# Reading a minibinder's interface with a saposin B-type domain

A tyrosine sits among leucines on a helical face of the saposin B-type domain-containing protein from Panagrellus redivivus, with charged residues nearby. An 81-residue minibinder is designed against this face. All structures and binding outcomes here are computed predictions, not assay results.

Target: MNAVTVLVFAAFAAVALSDPDPCTGCLENMVDIRAELGNDGKGASVDALLAALKHACEKRYPDKLLECYTASISQAPAVEALLDAGKSDKEICVAAGRCA

Starting binder: SEALREAILRVQIAAALPKVKGKIAALLKTAGPKDRKVLMEYKAKAEEIEQGSDEPLQQQLYLLEFIDEQLDKMDARMKAQ

Modelled complex:
């Protein structure tokens, strides 16, 4: 999955969630995700990452859970690959289209 | 094999759909306006999957499992008053 594909899904998710600052939200989510996964998120199974993403959706977008989790499902493999590669939260959130 | 994995996913999706739709129908009988709106969104997604979704099968199953979990939470909340 390339950055262009991730960008399209992230832009839709940002609009659907009505988040005025999706970059900050994404960065805060990444802190929570890494804390839940342990080991800086490296080596996490897709199921473990999806659970962490679901919890982040519940925390930050409780009134838009379906939209948030739908985007999370599509993005999870790319996010795990970037976590495994040791990318920063900013790099991941840029790849996800939440940051510029 | 890929074909076997897809066949298993189709069976799992086919089993999950009537369960989710049944829970939605039951909850709609007693839902207030806010819960009814959520239930209708879940119903629309389940029907989209049933009629044919372009999304990968694994993603469809994850979404049905999520909806099922949310319906159980809603049911528990309604029963607790």
């Amino acid at each position: 999955m390339n950055a262009v594909t991730v960008l399209v899904f992230a832009a839709f998710a940002a609009v659907a969630l009505s988040d005025p600052d999706p970059c900050t939200g994404c960065l805060e989510n990444m802190v929570d995700i890494r804390a839940e996964l342990g080991n800086d998120g490296k080596g996490a199974s897709v199921d473990a990452l999806l659970a962490a993403l679901k919890h982040a959706c519940e925390k930050r977008y409780p009134d838009k859970l379906l939209e948030c989790y739908t985007a999370s499902i599509s993005q999870a493999p790319a996010v795990e690959a970037l976590l495994d590669a040791g990318k920063s939260d900013k790099e991941i959130c840029v790849a996800a289209g939440r940051c510029a | 094999s890929e074909a076997l994995r897809e066949a298993i996913l189709r069976v799992q999706i086919a089993a999950a759909l009537p369960k989710v739709k049944g829970k939605i129908a039951a909850l709609l009988k007693t839902a207030g306006p806010k819960d009814r709106k959520v239930l209708m969104e879940y119903k629309a997604k389940a029907e989209e999957i049933e009629q044919g979704s372009d999304e990968p099968l694994q993603q469809q199953l994850y979404l049905l499992e999520f909806i099922d979990e949310q319906l159980d939470k809603m049911d528990a909340r309604m029963k607790a008053q």

Binder helix 3 supplies most of the contacts, with helix 2 alongside. Mutations always refer to the binder, and each candidate is compared with the parent, the best design so far.

## The aromatic patch and its margins

Problem: State how Y42F/K45A/F66A/E69N alters the predicted interaction.

Solution: It is greatly diminished, and no reliable pose emerges. In the parent, Y42 and K45 touch target L66, F66 lies against target K54, L65 and Y69, and E69 pairs with target K54. Lost bulk and charge are plausible causes, though inseparable here.

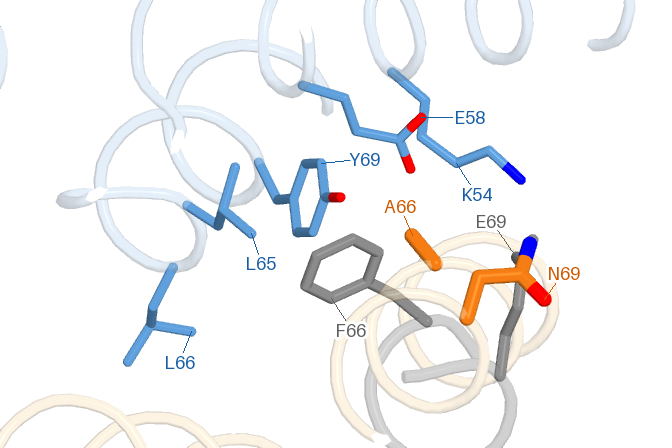
F66A and E69N near target K54, L65 and Y69, with old side chains gray, new ones orange and target residues blue. In every panel, a dashed line is a polar contact in that particular model; the text follows the consensus of the predictions, so the two can differ.

Problem: Could you check whether Q59L makes a better binder?

Solution: No, it is predicted to be poorer. Binder Q59 rests against target I73. Leucine might seem a natural partner for isoleucine, yet the pose becomes uncertain, and the contacts do not explain why.

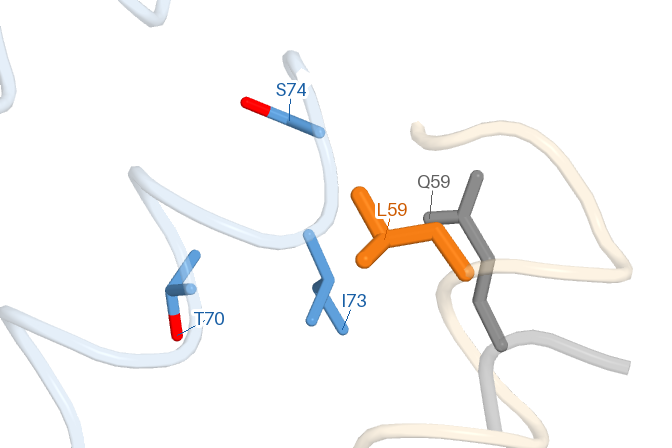
Q59L near target T70, I73 and S74.

Problem: Is the Q51N variant a stronger binder?

Solution: No, it is expected to bind about as well. Neither amide at this helix 2 position keeps contact with the target. The parent stays.

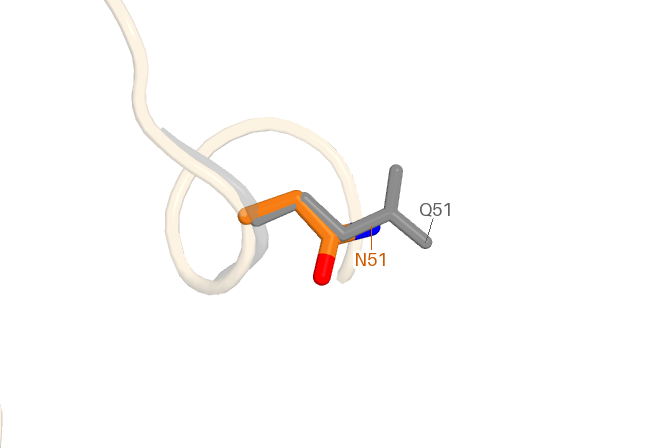
Q51N, with no target residue close enough to draw.

## Around the target's aspartate

Problem: Tell me if Y62R compromises binding.

Solution: It doesn't; it strengthens predicted binding. On helix 3, Y62 hydrogen-bonds to target D47 and touches target L50 and I73. Arginine gives up I73 but keeps L50 and forms a salt bridge with D47, the likely source of the gain. Binder L63 also trades target L66 for T70. This candidate becomes the parent.

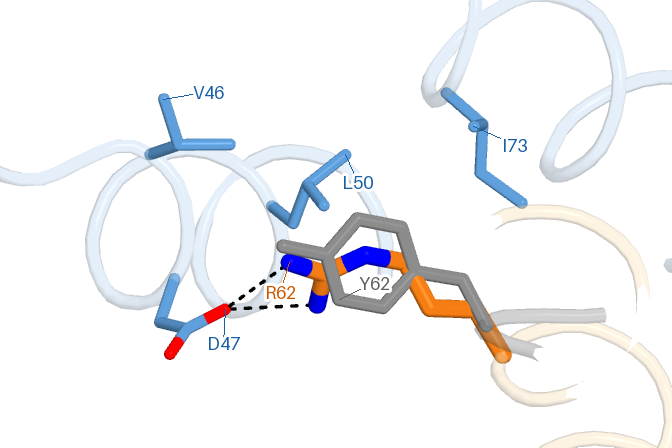
Y62R near target D47, L50 and I73.

Problem: How does R62K/L63T/F66I alter the modelled interaction?

Solution: It is sharply diminished, with no dependable pose. Lysine keeps the charge facing target D47, but lacks arginine's broad hydrogen-bonding tip. Binder L63, against target T70 and I73, and F66, against the patch around target Y69, both become smaller and beta-branched, which may spoil their fit.

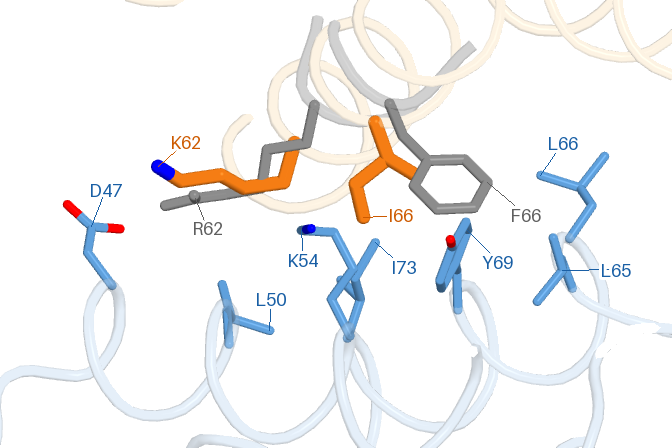
F66I and R62K near target D47, L50, K54 and Y69.

Problem: Is E41L/Q59L/F66L/E69Q a better binder than the parent?

Solution: No, it is predicted to be far poorer and cannot be placed reliably. Binder E41 touches target L66 in the parent. Besides changing it, the candidate repeats the unfavorable Q59L, removes the F66 ring and neutralizes the partner of target K54.

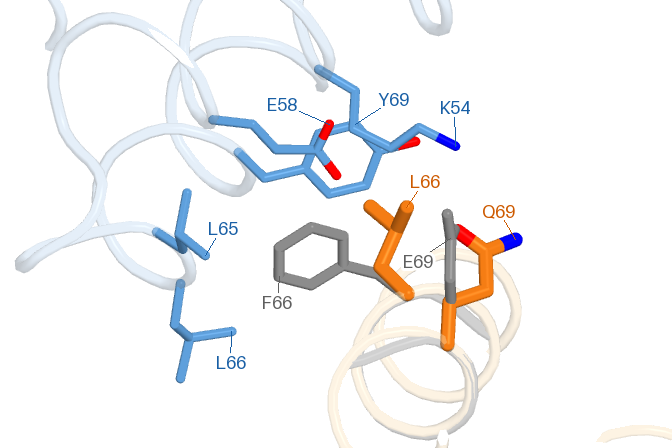
F66L and E69Q, laid onto the earlier pose, near target K54, E58 and Y69.

Problem: Is the R62N variant stronger?

Solution: No, modelled binding is much weaker and the pose is uncertain. Asparagine is neutral and probably too short to reach target D47 while covering L50, as both arginine and tyrosine do.

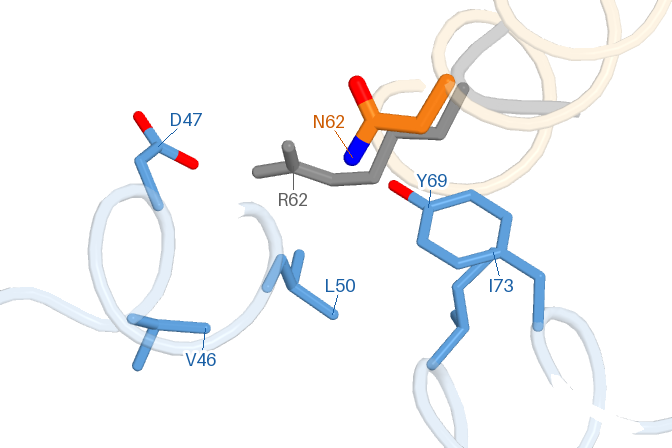
R62N near target D47, L50 and I73.

Problem: Tell me if R62Q/F66K/I67V compromises binding.

Solution: Yes, predicted binding is severely compromised, leaving no trustworthy pose. Glutamine cannot form a salt bridge with target D47, lysine brings positive charge near target K54, and valine trims a contact with target L66. Any of these could contribute.

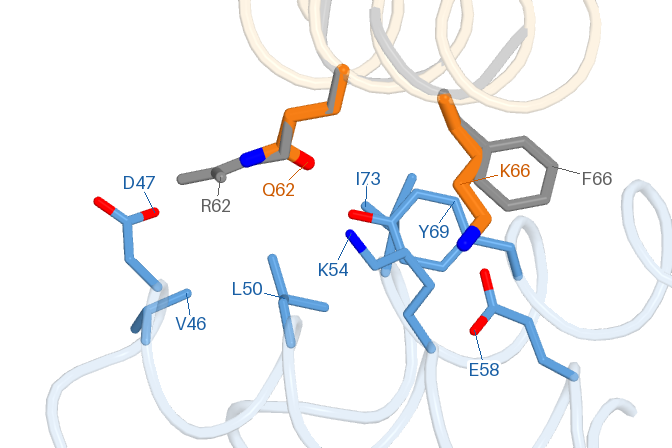
F66K and R62Q, laid onto the earlier pose, near target D47, K54 and Y69.

Problem: State how K45R/R62E/Q70E/K73M alters the predicted interaction.

Solution: It is greatly diminished, and placement is unreliable. Binder K45 only grazes target L66, but R62 pairs with target D47, while Q70 hydrogen-bonds to target E58 and K73 pairs with it. The mutations set acid against acid at both spots and remove E58's positive partner.

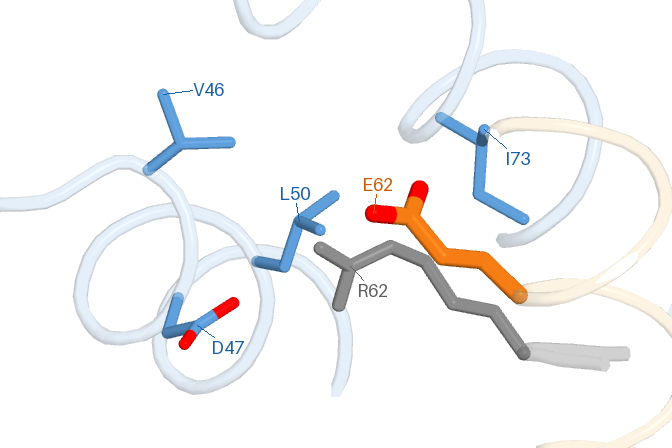
R62E near target V46, D47 and L50.

Problem: Could you check whether R62E alone gives a better binder?

Solution: No, it is predicted to be far poorer, without a settled pose. This reversal is damaging by itself, presumably because attraction to target D47 becomes repulsion.

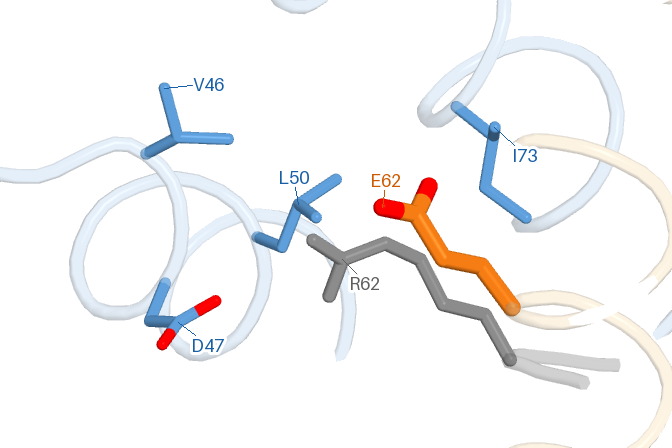
R62E near target D47, L50 and I73.

## The hydrophobic contacts and their charged rim

Problem: Is Y42L/Q59T/F66V a stronger binder?

Solution: No, it is expected to be much weaker, and no clear pose results. The binder loses its rings against target L66 and Y69, and the side chain meeting target I73 shortens. Smaller aliphatic groups may cover this surface poorly.

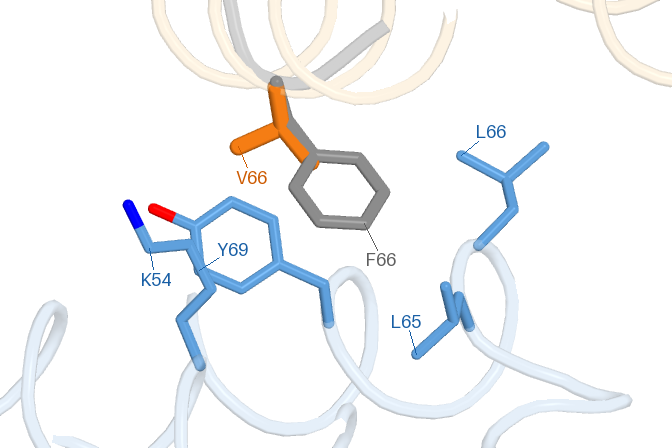
F66V, laid onto the earlier pose, near target K54, L65, L66 and Y69.

Problem: Tell me if Y42I/L63F/F66G compromises binding.

Solution: Yes, modelled binding suffers badly and the pose is doubtful. Isoleucine replaces the ring against target L66, and phenylalanine may crowd target T70 and I73. Glycine leaves no side chain for target Y69 and tends to destabilize helices.

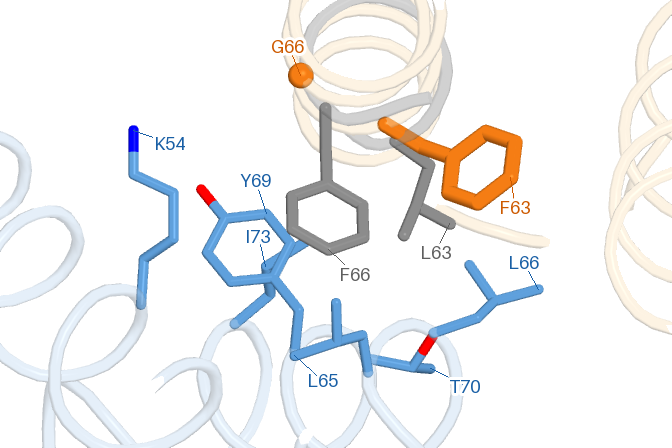
L63F and F66G, laid onto the earlier pose, near target Y69, T70 and I73.

Problem: How does Y42M/E69K/Q70M alter the predicted interaction?

Solution: It is sharply diminished, with no reliable placement. Binder E69 pairs with target K54 but also lies near target E58. Lysine could relieve that repulsion, yet would oppose K54. The methionines also remove the ring against target L66 and the amide bonded to E58, so the cause is unresolved.

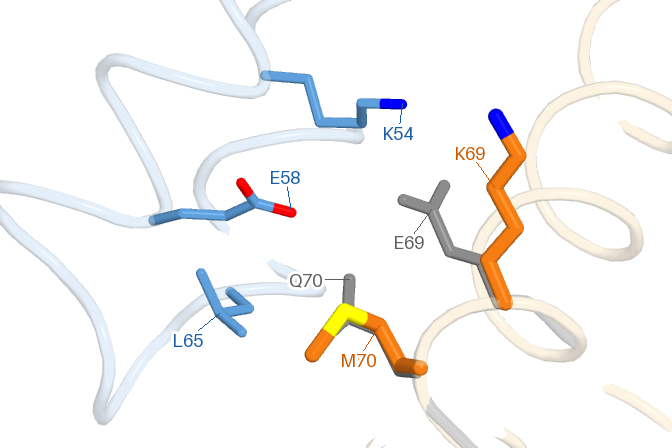
Q70M and E69K, laid onto the earlier pose, near target K54, E58 and L65.

Problem: Is E2R/Y42F/Q59D a better binder than the parent?

Solution: Yes, it is predicted to be better. Binder F42 still meets target L66, D59 still meets target I73, and position 2 on helix 1 has no steady contact before or after. Binder F66 loses touch with target L66. The contacts do not explain the gain, and all three mutations enter the new parent.

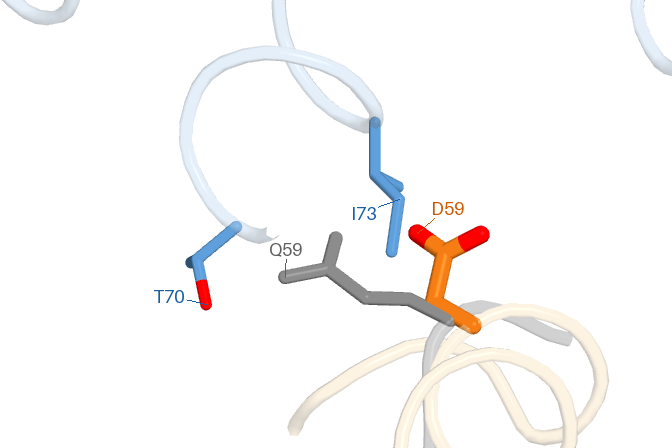
Q59D near target T70 and I73.

Problem: Is F42H/F66M/E69A/K73Y stronger?

Solution: No, computed binding is much weaker and the pose is unresolved. The salt-bridge partners of target K54 and E58 both disappear. A more polar ring at binder position 42 and flexible methionine at 66 may also fit the target's leucines less well.

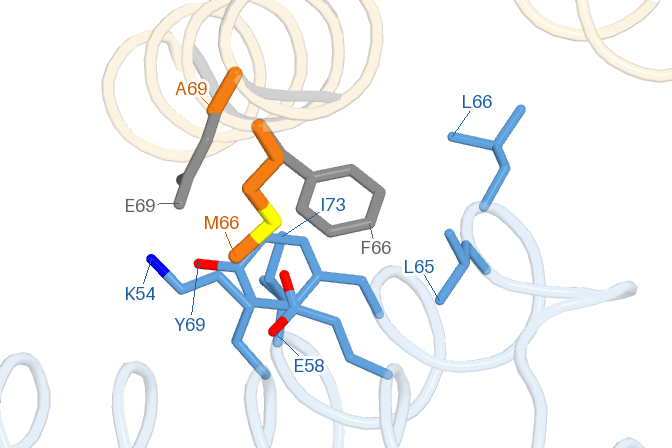
F66M and E69A, laid onto the earlier pose, near target K54, E58 and Y69.

## Helix 2 and the surrounding positions

Problem: Tell me if E41Q/F42V/I67T compromises binding.

Solution: Yes, it is predicted to do so severely, with no convincing pose. All three original residues touch target L66, although E41 does so only lightly. Shrinking F42 and making I67 polar probably weakens the nonpolar cover over that leucine.

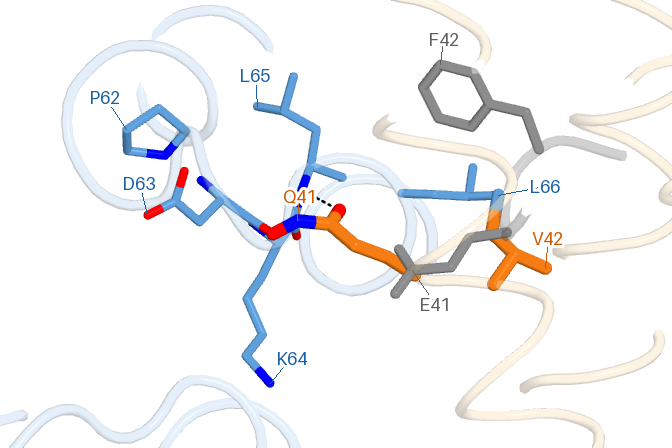
E41Q and F42V near target D63, L65 and L66.

Problem: State how G22A/V38T/F42Y/Q60K alters the predicted interaction.

Solution: It leaves it essentially unaltered. Tyrosine retains the contact with target L66, and the other mutated positions have no steady contacts. Binder K34 gains a salt bridge to target D63, while Q70 loses target E58 and L65, changes that may offset each other. The parent stays.

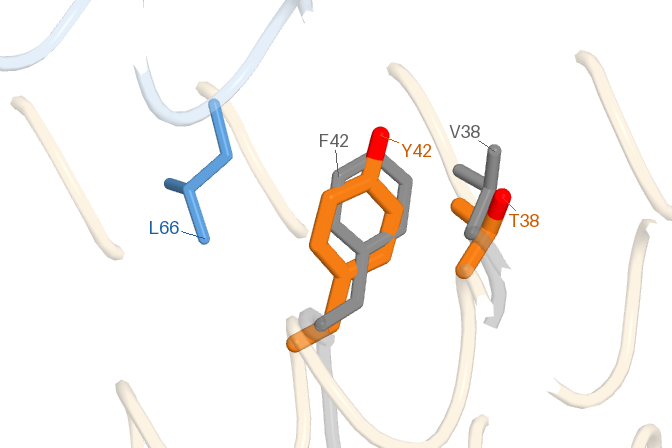
F42Y and V38T near target L66.

Problem: Could you check whether V38T/M40L/E47Q/Q60K gives a better binder?

Solution: Yes, it is the better binder in the prediction. None of these positions, three on helix 2 and one on helix 3, holds a target contact before or after. An indirect effect on the fold or overall charge is possible but unproven. All four mutations are kept.

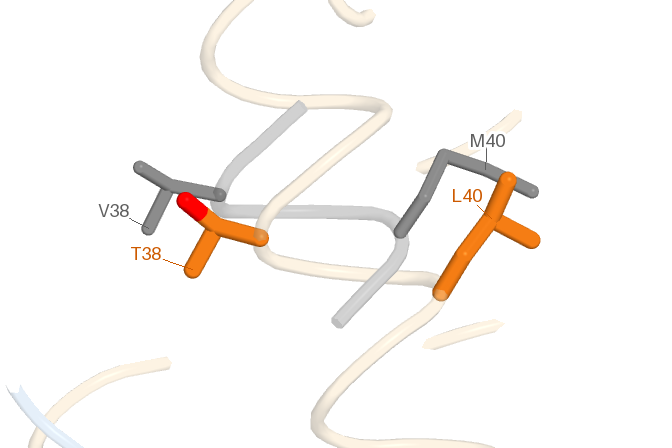
V38T and M40L, with no target residue close enough to draw.

## What the target wants

The best design carries E2R/V38T/M40L/Y42F/E47Q/Q59D/Q60K/Y62R. It has a confidently modelled interface and is predicted to bind far better than the start.

Final binder: SRALREAILRVQIAAALPKVKGKIAALLKTAGPKDRKTLLEFKAKAQEIEQGSDEPLQDKLRLLEFIDEQLDKMDARMKAQ

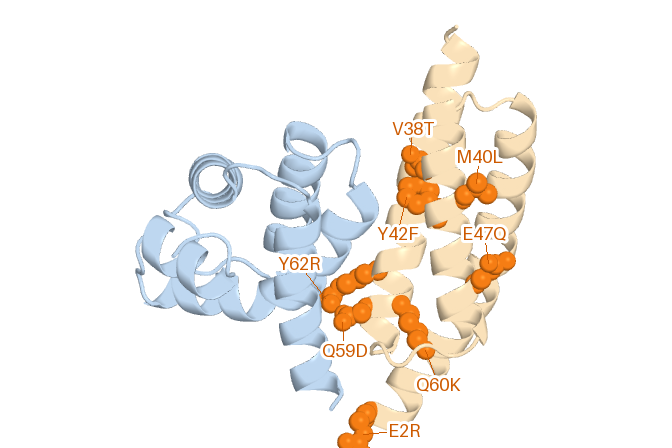
The final complex, with the target pale blue, the binder pale orange and side chains that differ from the start as orange spheres.

The predictions most clearly favor arginine at binder position 62, long enough to lie along target L50 and positively charged to pair with D47. Tyrosine serves less well, and asparagine and glutamate are strongly disfavored.

They also favor keeping binder F66 against target K54, L65 and Y69, L63 against target T70 and I73, and phenylalanine or tyrosine at binder position 42 against target L66. Every candidate replacing F66 fares far worse, though none changes it alone. Beside target I73, the best design has D59, and leucine there is unfavorable.

At the rim, the favored designs keep binder E69 for target K54, and binder Q70 and K73 for target E58, although these too are changed only in groups. Overall, the predictions argue against shrinking the hydrophobic contacts or removing or reversing the paired charges.